Mutating a minibinder against a putative Fis-like DNA-binding protein

A helical tyrosine was the most distinctive residue of the site on this target, a putative Fis-like DNA-binding protein from Betaproteobacteria. Around it lay leucines, a methionine, several charged side chains and a loop containing proline and cysteine. Every structure and outcome here was computed, and no binding was measured.

Target sequence: MSTQVQNDNQNIEECIRASLENYFRDLGGETPCNMYDMLLRLVEKPLLDVVMQHAANNQSKASQWLGLNRNTLRKKLLDHGML

Starting 94-residue minibinder: SAFEEYLERSGASEEVKRLLRIANRLLKRHPGVKSDEEVIEILKDILSAFAAGASEEEIKEKLNNLGLQPIQPVILRLYEKFKENPEDLKKVLQ

Predicted starting complex, target first:
């Protein structure tokens, strides 16, 4: 049934943890910077992508589902180049 | 690999090559990057902005717009190295 599943049976926390461990390993001892913003933007874009798709690009519906006011959602969409 | 051939042909310093290998590893995890040639093109695009006189702030903005924030520490480190030895930048861009 799920034998071809790549890694979608992990919960979100496990995925983020594994990705961050890989990131530190890939850096090979180099000092990271701006990791808080890096992670927030990496997570925020797919969140907005998926929610907007399911909301049929209706910003009022998407903002309600996200728990954001509409102006906040609009600013985030602009920041990610989704408008 | 084509990426290693590119690095060796460049003749850049070992530290620049080391940093570029880190950038390659990070880029290979990025969605839509599937080949060494794509990595080389992306790196040359970013580093050409260095050569054209872009500030560190402009480079950070470029990375944000491309969704390449994860390679930012390596790119800024490379920027420091290219300021110390500008000929390495020319070698990498060949």
């Amino acid at each position: 049934m799920s034998t071809q599943v790549q890694n979608d049976n992990q919960n979100i926390e496990e995925c983020i943890r594994a990705s961050l461990e890989n990131y530190f390993r890939d850096l090979g001892g180099e000092t990271p910077c701006n990791m808080y913003d890096m992670l927030l933007r990496l997570v925020e874009k797919p969140l907005l992508d998926v929610v907007m798709q399911h909301a049929a690009n209706n910003q009022s519906k998407a903002s309600q589902w996200l728990g954001l006011n509409r102006n906040t959602l609009r600013k985030k969409l602009l920041d990610h180049g989704m408008l | 690999s084509a990426f290693e051939e590119y690095l060796e042909r460049s003749g850049a310093s070992e530290e620049v090559k080391r940093l570029l290998r880190i950038a390659n590893r990070l880029l290979k995890r990025h969605p839509g990057v599937k080949s060494d040639e794509e990595v080389i093109e992306i790196l040359k695009d970013i580093l050409s902005a260095f050569a054209a006189g872009a500030s560190e702030e402009e480079i950070k903005e470029k990375l944000n717009n491309l969704g390449l924030q994860p390679i930012q520490p390596v790119i800024l480190r490379l920027y420091e190295k290219f300021k110390e030895n500008p000929e390495d930048l020319k070698k990498v861009l060949q």

The binder met the site mainly through helices 2 and 5. Each candidate was built from and compared with the incumbent, the best design so far. Mutated residues are always the binder's, and the partners they touch are the target's.

The first candidate combined I22F and P70V. Ile22 had rested on target Leu27, while Pro70 touched Tyr23, Met38 and Leu42 and hydrogen-bonded to Tyr23 through its backbone. The pair was expected to reduce affinity greatly, and no reliable complex emerged. Phenylalanine may have crowded the site, or valine may have reshaped helix 5.

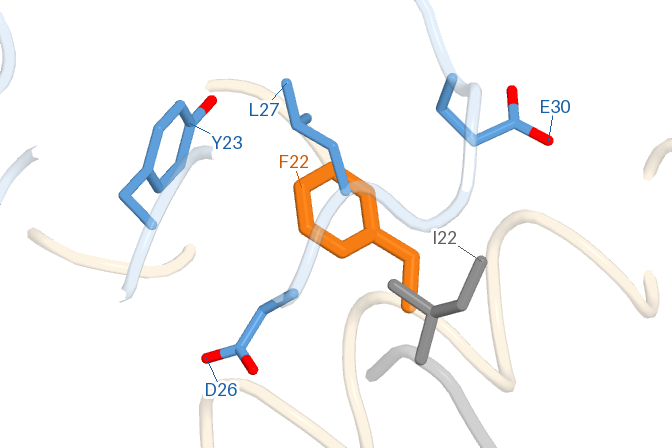
I22F near target Tyr23, Asp26, Leu27 and Glu30, with the old side chain gray, the new one orange and target residues blue. In every panel, a dashed line is a polar contact in that particular model; the discussion ignores those that don't recur across predictions.

Next came A54M, N64V and Q69M. Ala54 had no lasting target contact, Asn64 grazed Arg41, and Gln69 lay against Met38 and Arg41. These mutations were expected to enhance affinity, and all three entered the incumbent. Val64 packed against Arg41, Met69 against Asp37 and Met38, and binder Gln72 gained a hydrogen bond to Asn34. Met54 made no steady contact. Nonpolar side chains plausibly suited the methionine and the arginine's hydrocarbon stem, though no mutation was isolated.

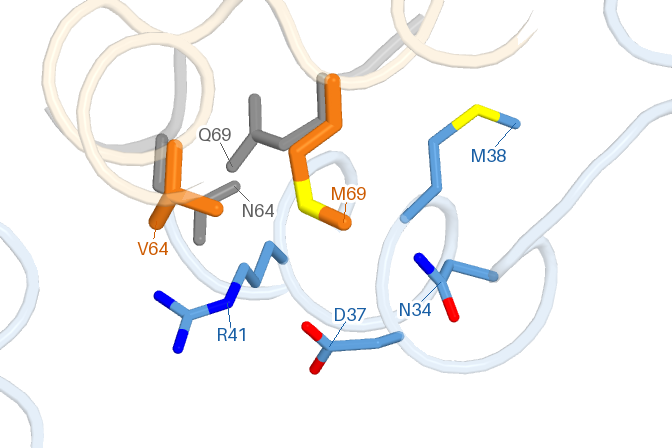
Q69M and N64V beside target Asn34, Asp37, Met38 and Arg41.

V64N, Q72K and P73S altered the valine on target Arg41, the glutamine on Cys33 and Asn34, and the proline on Pro32 and Cys33. A large reduction in affinity was expected. Yet all three replacements kept their partners, Asn64 added a hydrogen bond to Arg41, and only binder Met69's contact with Asp37 vanished. The contacts explained little, though serine may have covered the loop less well than proline.

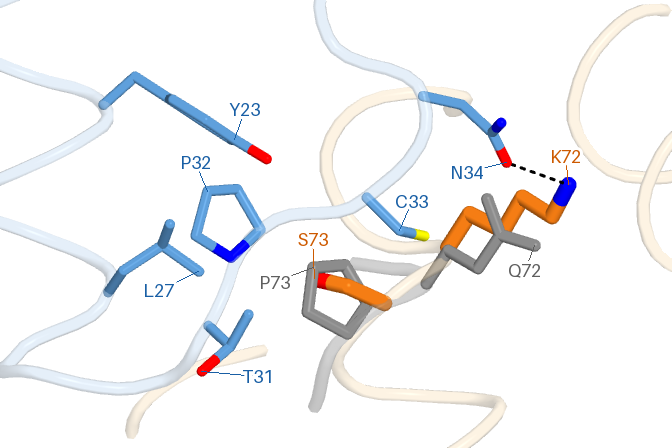
P73S and Q72K at target Pro32, Cys33 and Asn34.

Another candidate carried R25N, V64D and M69W. Binder Arg25 had packed on target Asp26 and hydrogen-bonded to its backbone, Val64 touched Arg41, and Met69 touched Asp37 and Met38. Expected affinity fell sharply. Asn25 lost the hydrogen bond, Asp64 hardly reached Arg41 despite its opposite charge, and Trp69 traded Asp37 for Arg41. Both the shorter reach at 25 and poorer packing near Arg41 could have mattered.

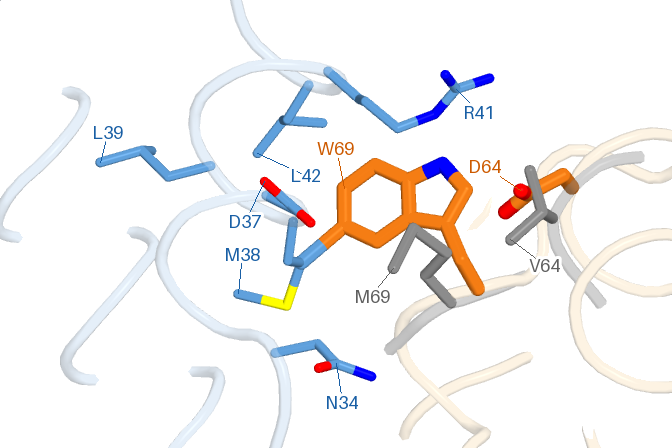
M69W and V64D near target Asp37, Met38, Arg41 and Leu42.

R29Q, M69F and P73S replaced an arginine salt-bridged to target Asp26 and touching Asn22, the methionine on Asp37 and Met38, and the proline on Pro32 and Cys33. This set was expected to reduce affinity severely. Gln29 only brushed Asp26, Phe69 lay on Met38, Arg41 and Leu42, and Ser73 kept the loop contacts. Binder Pro70 gained packing on Leu42 but lost it on Tyr23, so the aromatic ring may have shifted helix 5.

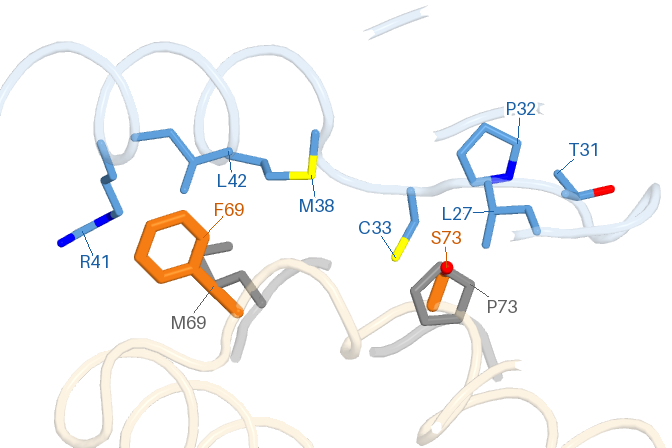
P73S and M69F with target Pro32, Cys33, Met38, Arg41 and Leu42.

A2L and P31V changed two residues with no steady target contact. The pair was expected to enhance affinity and joined the incumbent. Neither new side chain engaged the target, but binder Arg25 gained a salt bridge to Asp26 and His30 packed on Asn22 and Tyr23, while Pro70 lost its packing on Tyr23. Removing a helical proline may have let neighboring His30 settle in, although P31V was never tested alone.

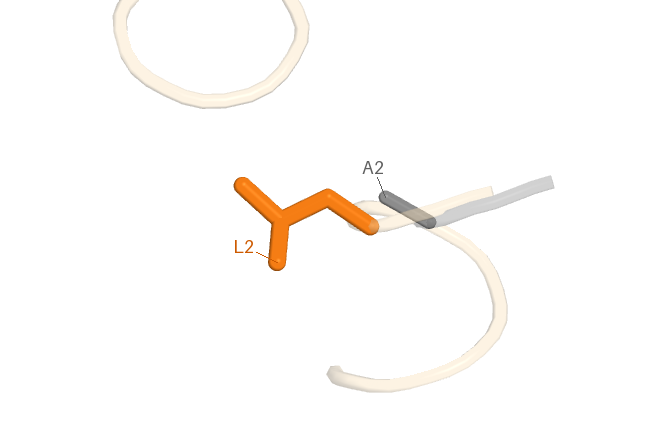
A2L, with no target residue close enough to draw.

I22V and P73Q targeted the isoleucine on Leu27 and the proline that now spanned target Leu27, Pro32 and Cys33. The expected loss of affinity was large. Val22 still met Leu27, but Gln73 touched only Thr31, and binder Arg25 lost its salt bridge. A long polar side chain probably fitted this nonpolar hollow poorly.

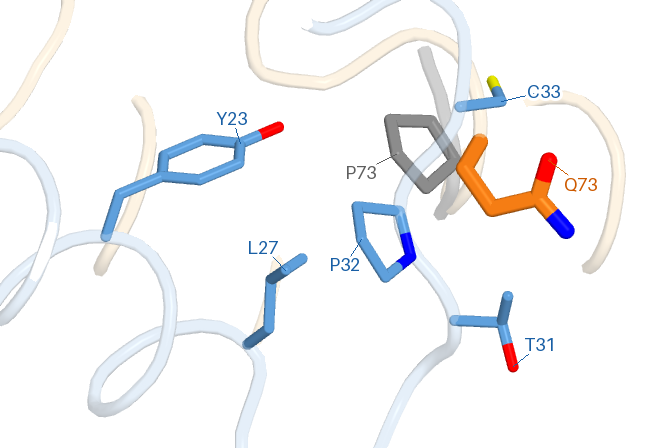
P73Q near target Leu27, Thr31, Pro32 and Cys33.

H30Q, M69N and P70I followed. His30 had packed on target Asn22, Tyr23 and Asp26, hydrogen-bonding to the last; Met69 touched Asp37 and Met38; and Pro70 touched Met38 and Leu42, with its backbone bonded to Tyr23. Affinity was expected to drop steeply. Both hydrogen bonds survived, but Gln30 packed only on Tyr23, Asn69 made only glancing contacts, and Ile70 exchanged Leu42 for Tyr23. Binder Arg25's salt bridge and Val64's packing also went, suggesting a general loosening.

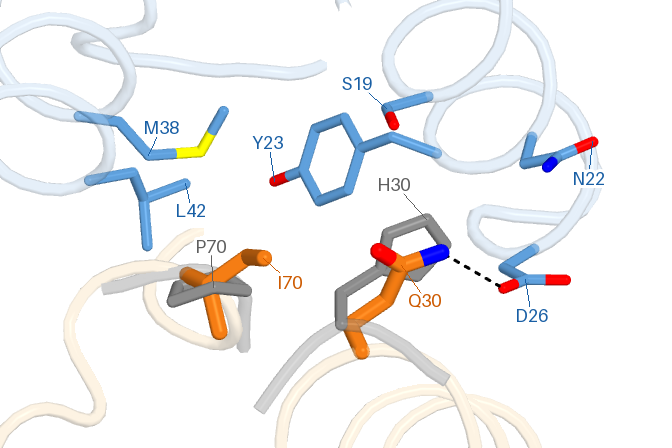
H30Q and P70I around target Asn22, Tyr23, Asp26, Met38 and Leu42.

L26A, R29N and P73V replaced the leucine on target Tyr23 and Asp26, the arginine bridging to Asp26, and the proline on Leu27, Pro32 and Cys33. They were expected to reduce affinity. Ala26 lost steady contact, Asn29 hydrogen-bonded to Asp26, Val73 let go of Cys33, and binder His30 stopped packing on Asp26. Thinner nonpolar coverage was a likely cause.

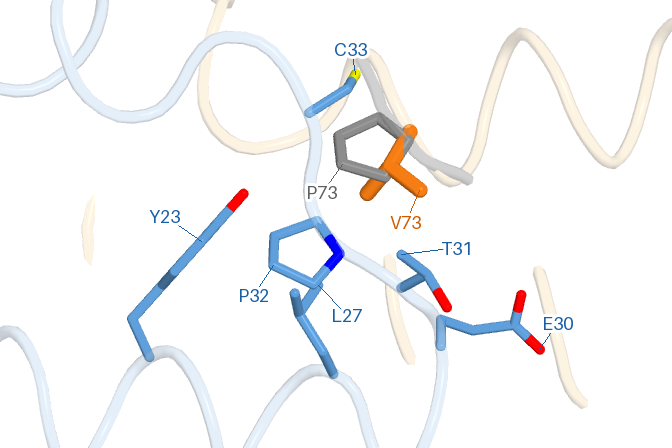
P73V beside target Leu27, Pro32 and Cys33.

M69L, P73I and R77E all fell in helix 5, where Met69 met target Asp37 and Met38, Pro73 met Leu27 and the loop, and Arg77 formed a salt bridge with Glu30. A major reduction in affinity was expected, and the binder could not be placed with confidence. Glutamate facing Glu30 probably turned attraction into repulsion, though the branched replacements may also have fitted badly.

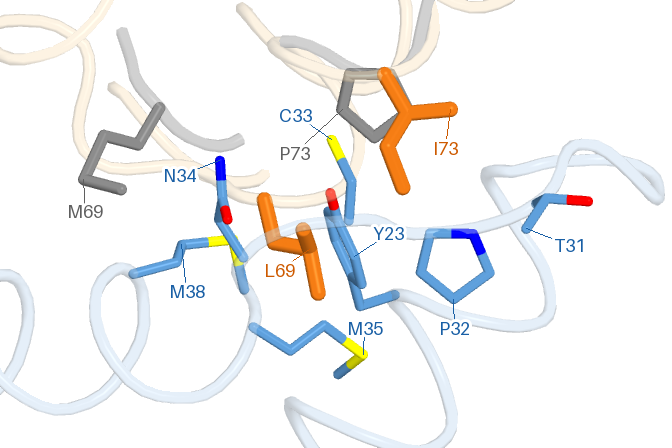
M69L and P73I, laid onto the earlier design's pose, near target Tyr23, Pro32, Cys33 and Met38.

With R18N and R29I, the candidate exchanged arginines salt-bridged to target Glu30 and Asp26, respectively. Expected affinity declined. Asn18 had no steady partner and Ile29 only skimmed Asp26. Losing both bridges apparently outweighed any relief from binder Glu15 no longer sitting near Glu30.

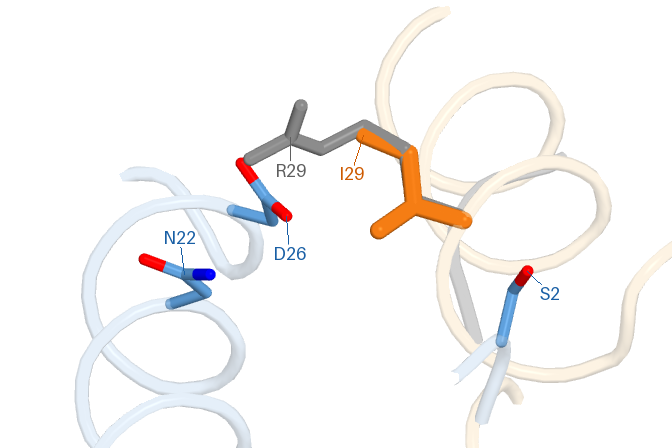
R29I near target Ser2, Asn22 and Asp26.

R18F and L26F put aromatic rings in place of the arginine paired with target Glu30 and the leucine on Tyr23 and Asp26. This was expected to reduce affinity drastically. No trustworthy binding arrangement was found, perhaps because one ring removed a charge pair while the other crowded Tyr23.

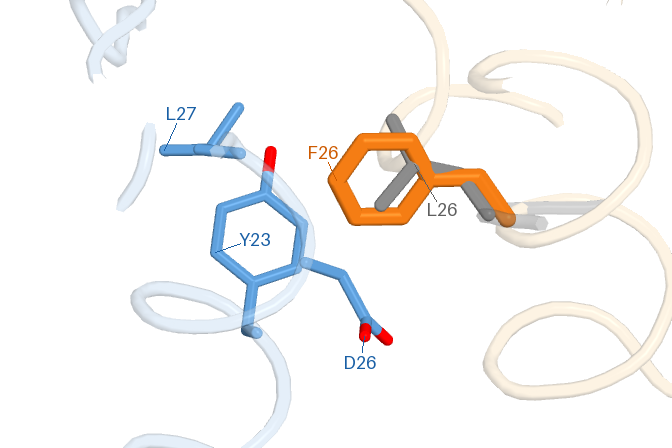
L26F against target Tyr23, Asp26 and Leu27.

I22N, P70E and R77M changed the isoleucine on target Leu27, the proline on Met38 and Leu42, and the arginine paired with Glu30. The prediction was for much lower affinity. Asn22 grazed Leu27, Gly28 and Glu30, and Met77 scarcely met Glu30. Glu70 kept the backbone bond and packed on Tyr23, Met38 and Leu42, but placing a charge among them was probably costly, as were the weakened contacts elsewhere.

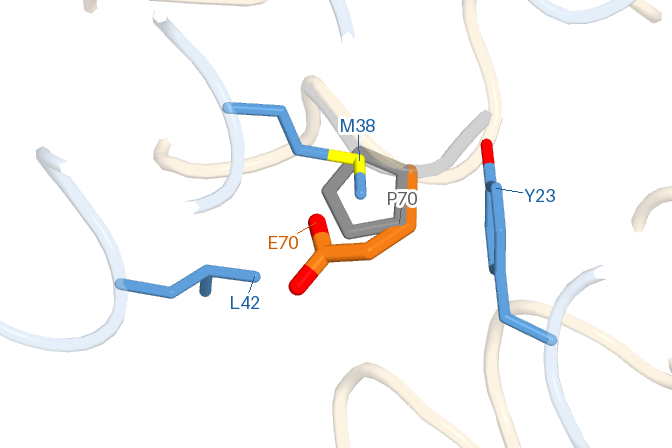
P70E among target Tyr23, Met38 and Leu42.

R29N and Q72S shortened the arginine bridging to target Asp26 and the glutamine on Cys33. Affinity was expected to stay about the same, so the incumbent remained. Asn29 hydrogen-bonded to Asp26, and Ser72 touched Cys33 only lightly. The hydrogen bond may have substituted for the salt bridge, which suggested that L26A or P73V drove the earlier decline involving R29N.

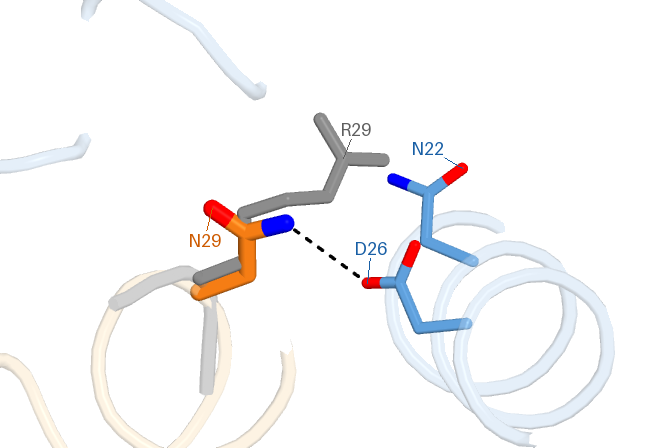
R29N beside target Asn22 and Asp26.

L2S and L26I replaced a leucine away from the interface and the one on target Tyr23 and Asp26. Expected affinity was essentially unchanged, and neither was kept. Ser2 made no steady contact, while Ile26 packed on Tyr23 and Leu27. Its similar nonpolar bulk seemed sufficient, even though binder Arg25's salt bridge and His30's packing on Asp26 disappeared.

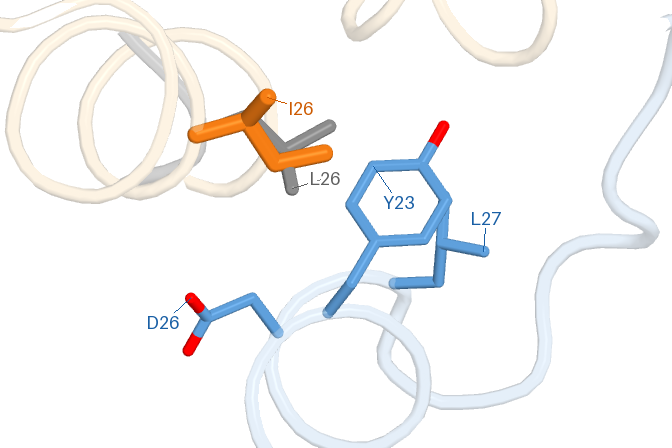
L26I with target Tyr23, Asp26 and Leu27.

H30F, Q72Y and P73S altered the histidine on target Asn22, Tyr23 and Asp26, the glutamine on Cys33, and the proline on Leu27, Pro32 and Cys33. They were expected to reduce affinity heavily. Phe30 lay on Ser19, Asn22 and Tyr23 but could not hydrogen-bond to Asp26, Tyr72 added Asn34, and Ser73 held only Pro32. Binder Arg25's salt bridge, Met69's contact with Asp37 and Pro70's bond to Tyr23 were lost too, suggesting that both helices had shifted.

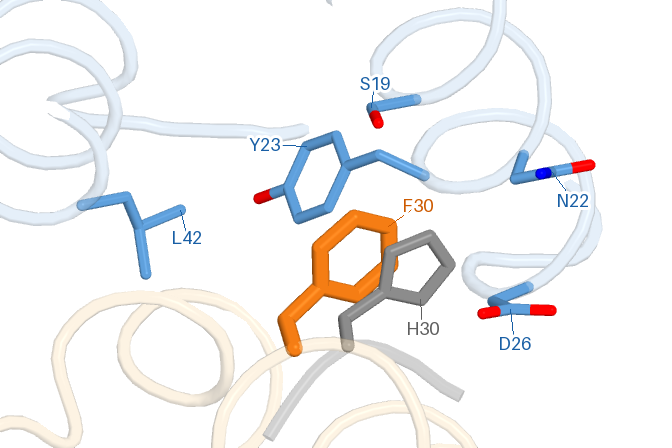
H30F near target Ser19, Asn22, Tyr23 and Asp26.

The best design overall therefore carried A2L, P31V, A54M, N64V and Q69M. It had a confidently predicted interface and was expected to enhance affinity greatly over the start.

Final sequence: SLFEEYLERSGASEEVKRLLRIANRLLKRHVGVKSDEEVIEILKDILSAFAAGMSEEEIKEKLVNLGLMPIQPVILRLYEKFKENPEDLKKVLQ

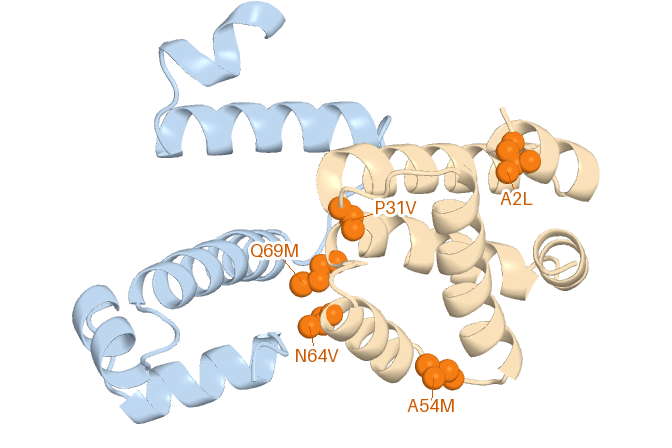
The final complex, with the target pale blue, the binder pale orange and side chains differing from the start as orange spheres.

For this target, the predictions favored a compact nonpolar core: binder Ile22 on Leu27, leucine or isoleucine at 26 on Tyr23, Pro70 on Met38 and Leu42 with its backbone bonded to Tyr23, and Pro73 against Leu27, Pro32 and Cys33. Binder Met69 and Val64 extended that surface toward target Asp37 and Arg41. The acidic edge favored binder Arg18 and Arg77 at Glu30, and Arg25, His30 and a hydrogen-bond donor at 29 around Asp26, helped perhaps by valine instead of proline at 31.

The predictions argued against aromatic rings at binder positions 22, 26 and 69, polar substitutes in the core, another acid facing target Glu30, and replacing Pro70 or Pro73. Since mutations always came in groups, these preferences were inferences from recurring patterns and contacts.